Q: The target is the TetD protein of transposon Tn10: MDWIERLNEAIRYIEENLTGEIEYEKLGQIACCSAYHFQRMFAYIASMPLSEYIRKRKMSLAAVDLQGNDAKIIDVAAKYGYASPTAFNRAFQSVHGVNPSSVKSEGIAIKSFPPITIKITVKDLLIKVK

The starting nanobody, numbered sequentially like the target, is: DVQLVESGGGLVQPGGSLRLSCAYSGSTSGIYAMDWYRQAPGKERELVAGITLGDDPAADSTNYADSVKGRFTISRDSAKNTVYLQMNSLKPEDTAVYYCNANRMYRGRSYDYWGQGTQVTVSS

A: All structures and outcomes here are computed, with each change judged by how a structure prediction model rates the interface.

Q: What happens with Tyr32→Pro in the binder's CDR1 and Ile51→Leu in CDR2?

A: The mutant scores below the starting design, which remains the working design. Tyr32 lies against target Ala43 and Pro49, and the Ile51 backbone hydrogen-bonds to target Arg40. The mutant cannot be placed reliably. Proline removes a ring and restricts the backbone, but either replacement could be responsible.

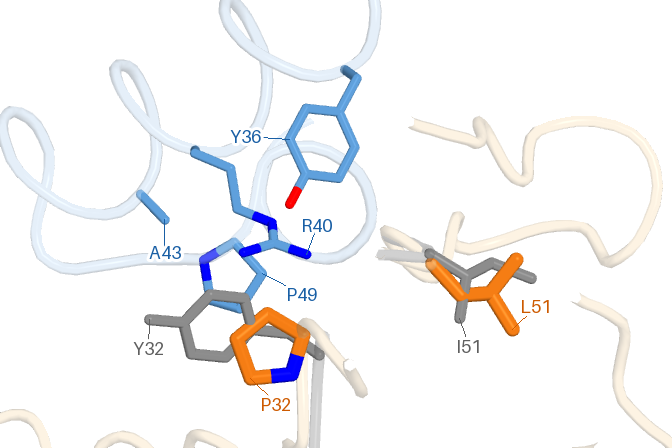
Tyr32→Pro and Ile51→Leu overlaid on the earlier pose near Tyr36, Arg40, Ala43 and Pro49, with old side chains gray, new ones orange and target residues blue. In every panel, a dashed line is a polar contact in that particular model; some don't hold up in repeat predictions, and the text doesn't count them.

Q: What about Thr52→Lys with Leu53→Asp, both in CDR2?

A: The modelled interface deteriorates, and both are dropped. Thr52 touches target Gln39 and hydrogen-bonds to Arg40, while Leu53 grazes target Ser51. No dependable pose emerges. Lysine's positive charge may sit badly beside Arg40, though the aspartate could also matter.

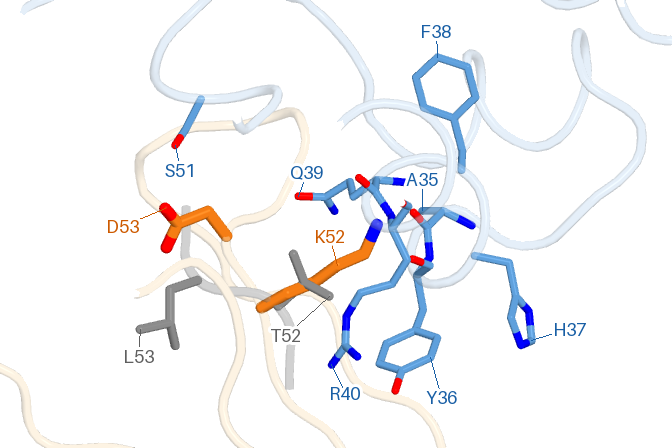
Thr52→Lys and Leu53→Asp overlaid on the earlier pose near target Gln39, Arg40 and Ser51.

Q: And Gly54→Asn in CDR2 with Asn103→Gln in CDR3?

A: The modelled interface improves greatly, making this the working design. Gly54 only brushed target Ser51, whereas Asn54 hydrogen-bonds to target Gln39. Gln103 turns a faint contact with target Arg40 into a hydrogen bond. Binder Ile51 and Thr52 lose their bonds to Arg40, and Thr52 now bonds to Gln39 and touches target Tyr36. Both amides seem to reach polar partners, but their contributions cannot be separated.

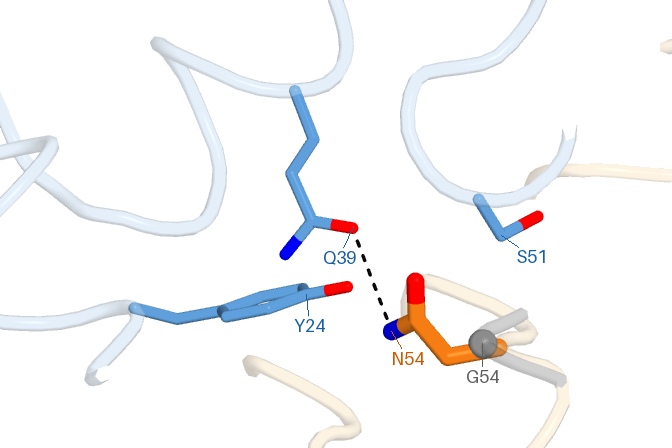
Gly54→Asn with target Tyr24, Gln39 and Ser51.

Q: How does Gly50→Arg in CDR2 fare?

A: It scores far below the working design, so glycine stays. Gly50 lightly touches target Tyr36, and with arginine the complex becomes uncertain. There is probably too little room for a long side chain, and the charge of target Arg40 is nearby.

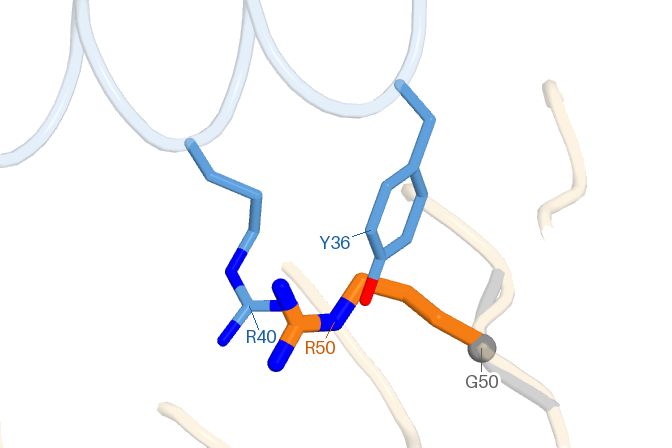
Gly50→Arg overlaid on the earlier pose beside target Tyr36 and Arg40.

Q: What do Gln103→Asp and Met105→His do in CDR3?

A: Together they score below the working design and are discarded. Asp103 replaces the hydrogen bond to target Arg40 with a salt bridge. Met105 lies across target Ala43, Ser47, Met48 and Pro49; histidine loses Ala43, keeps the rest and hydrogen-bonds to the Ser47 backbone. That largely nonpolar patch may prefer methionine, although neither replacement is isolated.

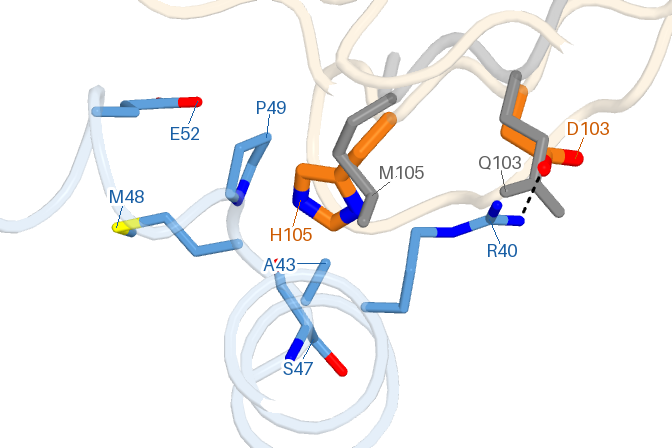
Met105→His and Gln103→Asp with target Arg40, Ala43, Ser47, Met48 and Pro49.

Q: What about Asn54→Ser alone?

A: The modelled interface deteriorates, so Asn54 is retained. The hydrogen bond to target Gln39 disappears, leaving only glancing contacts with target Tyr24 and Ser51. Serine is polar too, but apparently too short to reach.

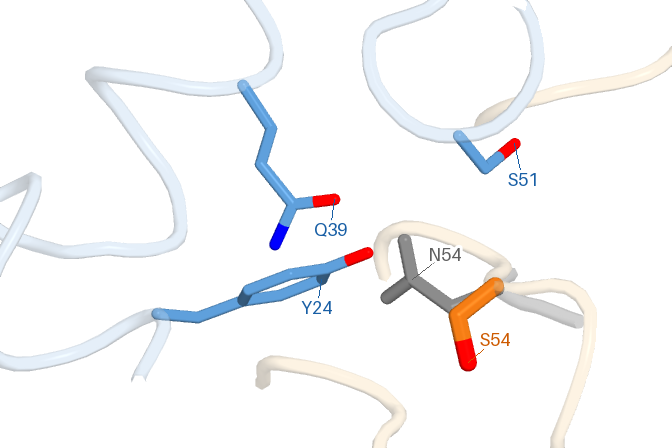
Asn54→Ser with target Tyr24, Gln39 and Ser51.

Q: And Ala33→Gln in CDR1?

A: This mutant scores far below the working design and is set aside. Ala33 rests against target Arg40, while with glutamine the model finds no convincing arrangement. A methyl group may fit where a longer side chain crowds the arginine.

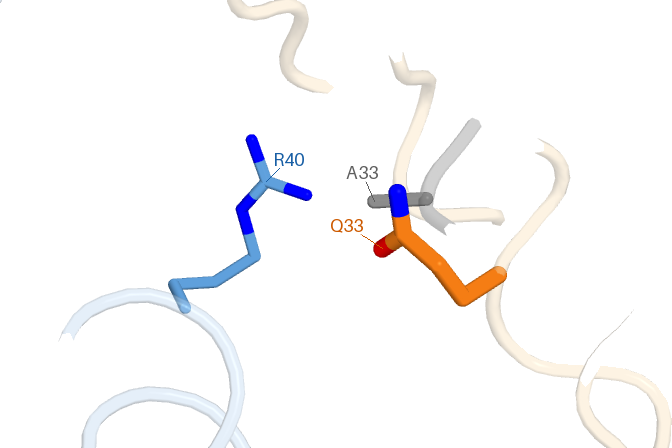
Ala33→Gln beside target Arg40.

Q: What comes of Asp35→Met in CDR1 with Asp55→Leu in CDR2?

A: The modelled interface deteriorates sharply, and both aspartates stay. Asp35 forms a salt bridge with target Arg40 and a hydrogen bond with Tyr36, while Asp55 pairs with target Arg55. The mutant's placement is unreliable. Nonpolar side chains cannot balance those positive charges, a likely explanation, though which loss matters more is unknown.

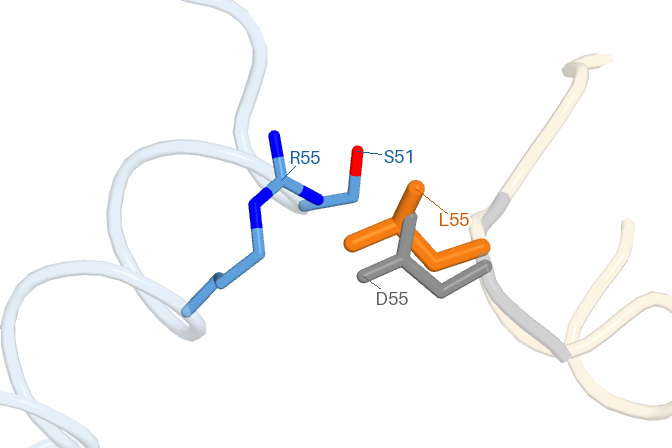
Asp55→Leu overlaid on the earlier pose near target Ser51 and Arg55.

Q: How about Tyr32→Asp with Asn54→Leu?

A: The pair scores far below the working design, which stands. No trustworthy pose shows the new contacts. Aspartate would put a charge where the ring met target Ala43 and Pro49, and leucine's side chain cannot hydrogen-bond to target Gln39. Either mismatch might suffice.

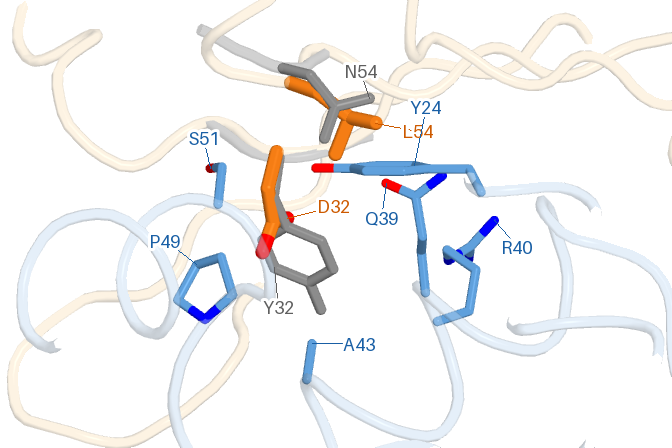
Tyr32→Asp and Asn54→Leu overlaid on the earlier pose near target Gln39, Ala43 and Pro49.

Q: What happens with Thr52→Val and Gln103→Asn?

A: The mutant scores above the working design and takes its place. Val52 gives up threonine's hydrogen bond to target Gln39 but nestles against target Tyr36, Gln39 and Arg40. Asn103 still bonds to Arg40, and binder Asn54 gains a bond to target Tyr24. Valine resembles threonine in shape, so fit may matter more here than the hydroxyl, though it cannot be credited alone.

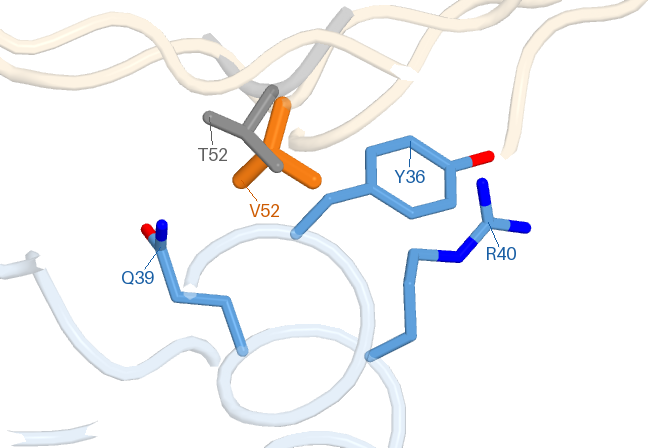
Thr52→Val with target Tyr36, Gln39 and Arg40.

Q: What about Tyr32→Trp, Ile51→Arg, Ala59→Thr and Asn103→Gln together?

A: The modelled interface improves, and all four are carried forward. Trp32 keeps target Ala43 and Pro49 and extends to Arg40 and Tyr44. In CDR2, Thr59 firms up a faint contact with target Tyr24, while Arg51, like isoleucine, only skims target Tyr36. Gln103 hydrogen-bonds to target Tyr44 as well as Arg40.

Elsewhere, the binder's Gly108 backbone bonds to target Ser47, while Ala33 and Val52 lose their close contact with Arg40, and Asn54 its bond to Tyr24. The broader ring and longer amide plausibly help, but the gain belongs to the whole set.

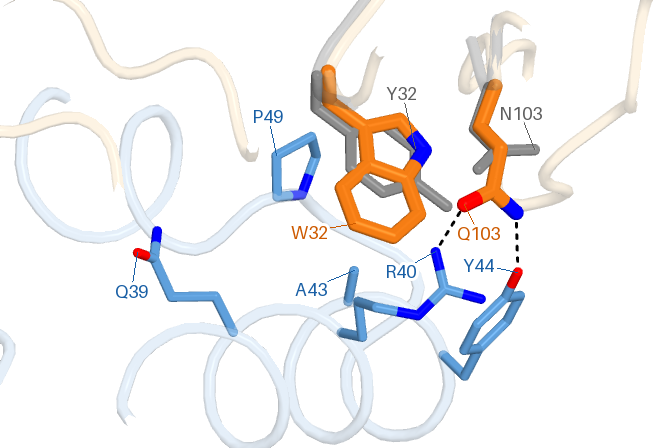
Tyr32→Trp and Asn103→Gln with target Arg40, Ala43, Tyr44 and Pro49.

Q: And Arg51→Asp, Val52→Leu, Thr59→Pro and Gly108→Met?

A: This combination scores far below the working design, and none of it is kept. Arg51 grazes target Tyr36, Val52 meets Tyr36 and Gln39, Thr59 touches Tyr24, and CDR3's Gly108 bonds to Ser47. The mutant has no credible pose. Leucine might crowd its site, or proline and methionine might distort their loops, but the cause is unresolved.

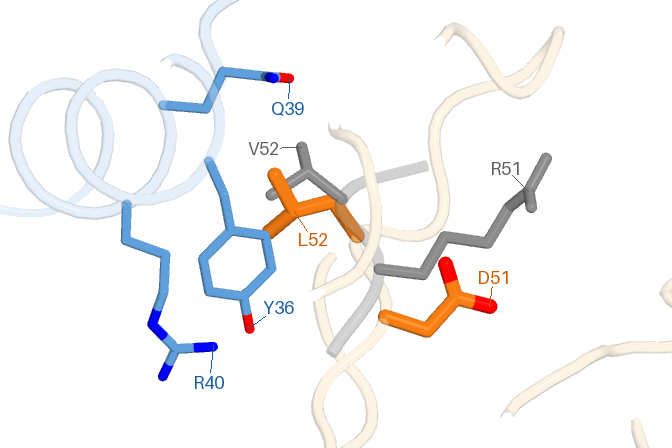
Val52→Leu and Arg51→Asp with target Tyr36, Gln39 and Arg40.

Q: What does Asn54→Tyr do?

A: The modelled interface improves, and Tyr54 joins the working design. Like asparagine, it touches target Tyr24 and hydrogen-bonds to Gln39, but it also reaches target Leu50 and Ser51. Tyrosine seems to combine the polar reach that serine lacked with a broad contact surface.

Binder Leu47 now meets target Tyr36, the Leu53 backbone bonds to target Ser51, and Asp55 bonds to target Tyr82. Binder Trp32, Thr59 and Ser61 lose packing against target Tyr44, Tyr24 and Ala35, respectively.

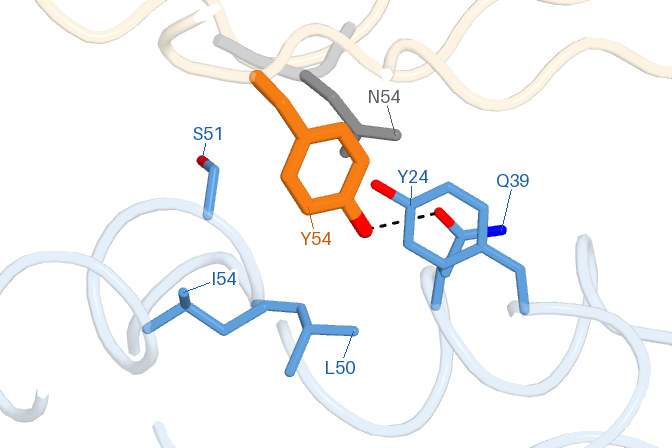
Asn54→Tyr with target Tyr24, Gln39, Leu50 and Ser51.

Q: How do Gly50→Val, Val52→Arg, Asp55→Tyr and Met105→Phe fare together?

A: The modelled interface deteriorates severely, leaving the working design unchanged. The model cannot settle on a placement. Each replacement adds bulk: at 50 and 52 near target Tyr36, at 55 against target Arg55 and Tyr82, and at 105 over the patch from Ala43 to Pro49. Tyr55 also forfeits the salt bridge. Crowding or lost charge pairing could explain it.

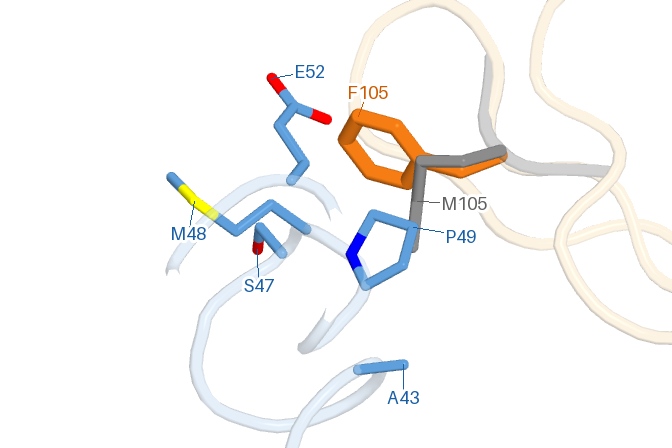
Met105→Phe overlaid on the earlier pose near target Ala43, Ser47, Met48 and Pro49.

Q: What about Arg51→Lys with Thr59→Gly?

A: The mutant scores far below the working design and is not adopted. Arg51 has little contact with target Tyr36, and Thr59 bonds to target Tyr24 through its backbone, which glycine could also do. The mutant's pose is uncertain, and these contacts do not explain the drop. Glycine might loosen CDR2.

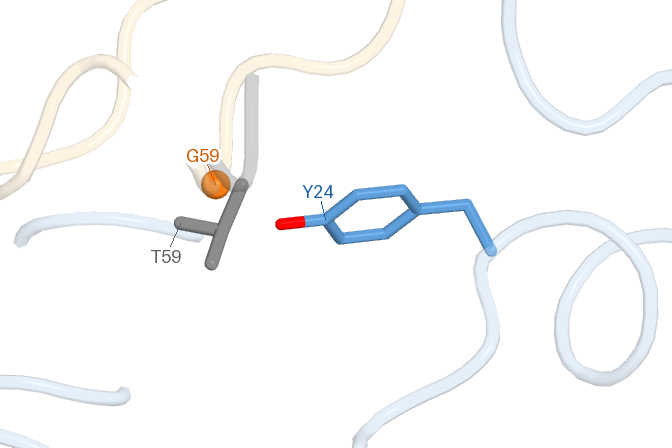
Thr59→Gly overlaid on the earlier pose beside target Tyr24.

Q: And Tyr54→Phe with Gly108→Pro?

A: The modelled interface deteriorates greatly, so Tyr54 and Gly108 remain. No reliable complex is predicted. Phenylalanine keeps the ring but lacks a hydroxyl for target Gln39, consistent with the serine and leucine mutants. However, proline could also bend CDR3 where Gly108 brushes target Ser47.

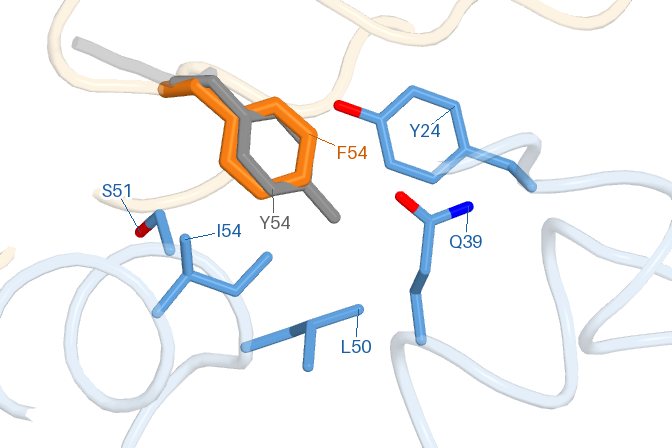
Tyr54→Phe overlaid on the earlier pose near target Tyr24, Gln39, Leu50 and Ser51.

Q: Which design comes out best?

A: The working design that gained Tyr54, which scores far above the start and has a confidently predicted interface. Its net replacements are Tyr32→Trp, Ile51→Arg, Thr52→Val, Gly54→Tyr, Ala59→Thr and Asn103→Gln.

Its sequence is: DVQLVESGGGLVQPGGSLRLSCAYSGSTSGIWAMDWYRQAPGKERELVAGRVLYDDPATDSTNYADSVKGRFTISRDSAKNTVYLQMNSLKPEDTAVYYCNAQRMYRGRSYDYWGQGTQVTVSS

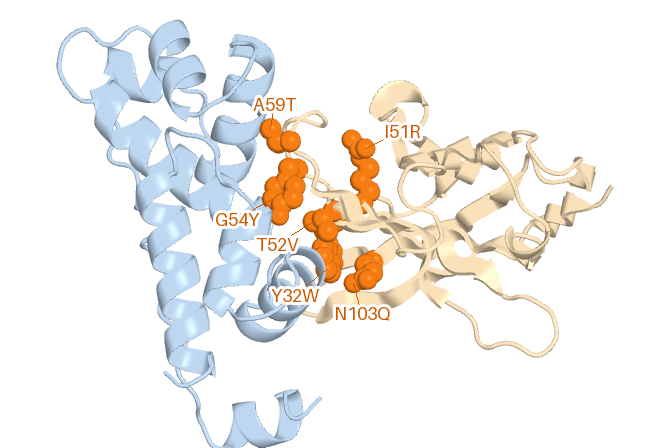
The whole final complex, with the target pale blue, the binder pale orange and side chains that differ from the start as orange spheres.

Q: What does this target want from a binder?

A: The predictions favor acidic partners for its arginines: binder Asp35 for target Arg40 and binder Asp55 for target Arg55, with an amide at binder position 103 also bonding to Arg40. At binder position 54, they favor a side chain long enough to hydrogen-bond to target Gln39, with tyrosine best among those tried.

The target's patch around Ala43 and Pro49 appears to suit a large aromatic at binder position 32 and methionine at 105. Compact Val52 fits against target Tyr36 and Gln39. Framework Leu47 and Asn63 also meet Tyr36, Ser61 bonds to Gln39, and the backbones of Leu53 and Thr59 bond to target Ser51 and Tyr24.

The clearest things to avoid, each tested alone, are glutamine at binder position 33 and arginine at 50, where small residues seem needed, and serine at 54. Removing the aspartates, enlarging residue 52 and putting proline into the loops also accompany poorer predictions, but only in combination with other replacements.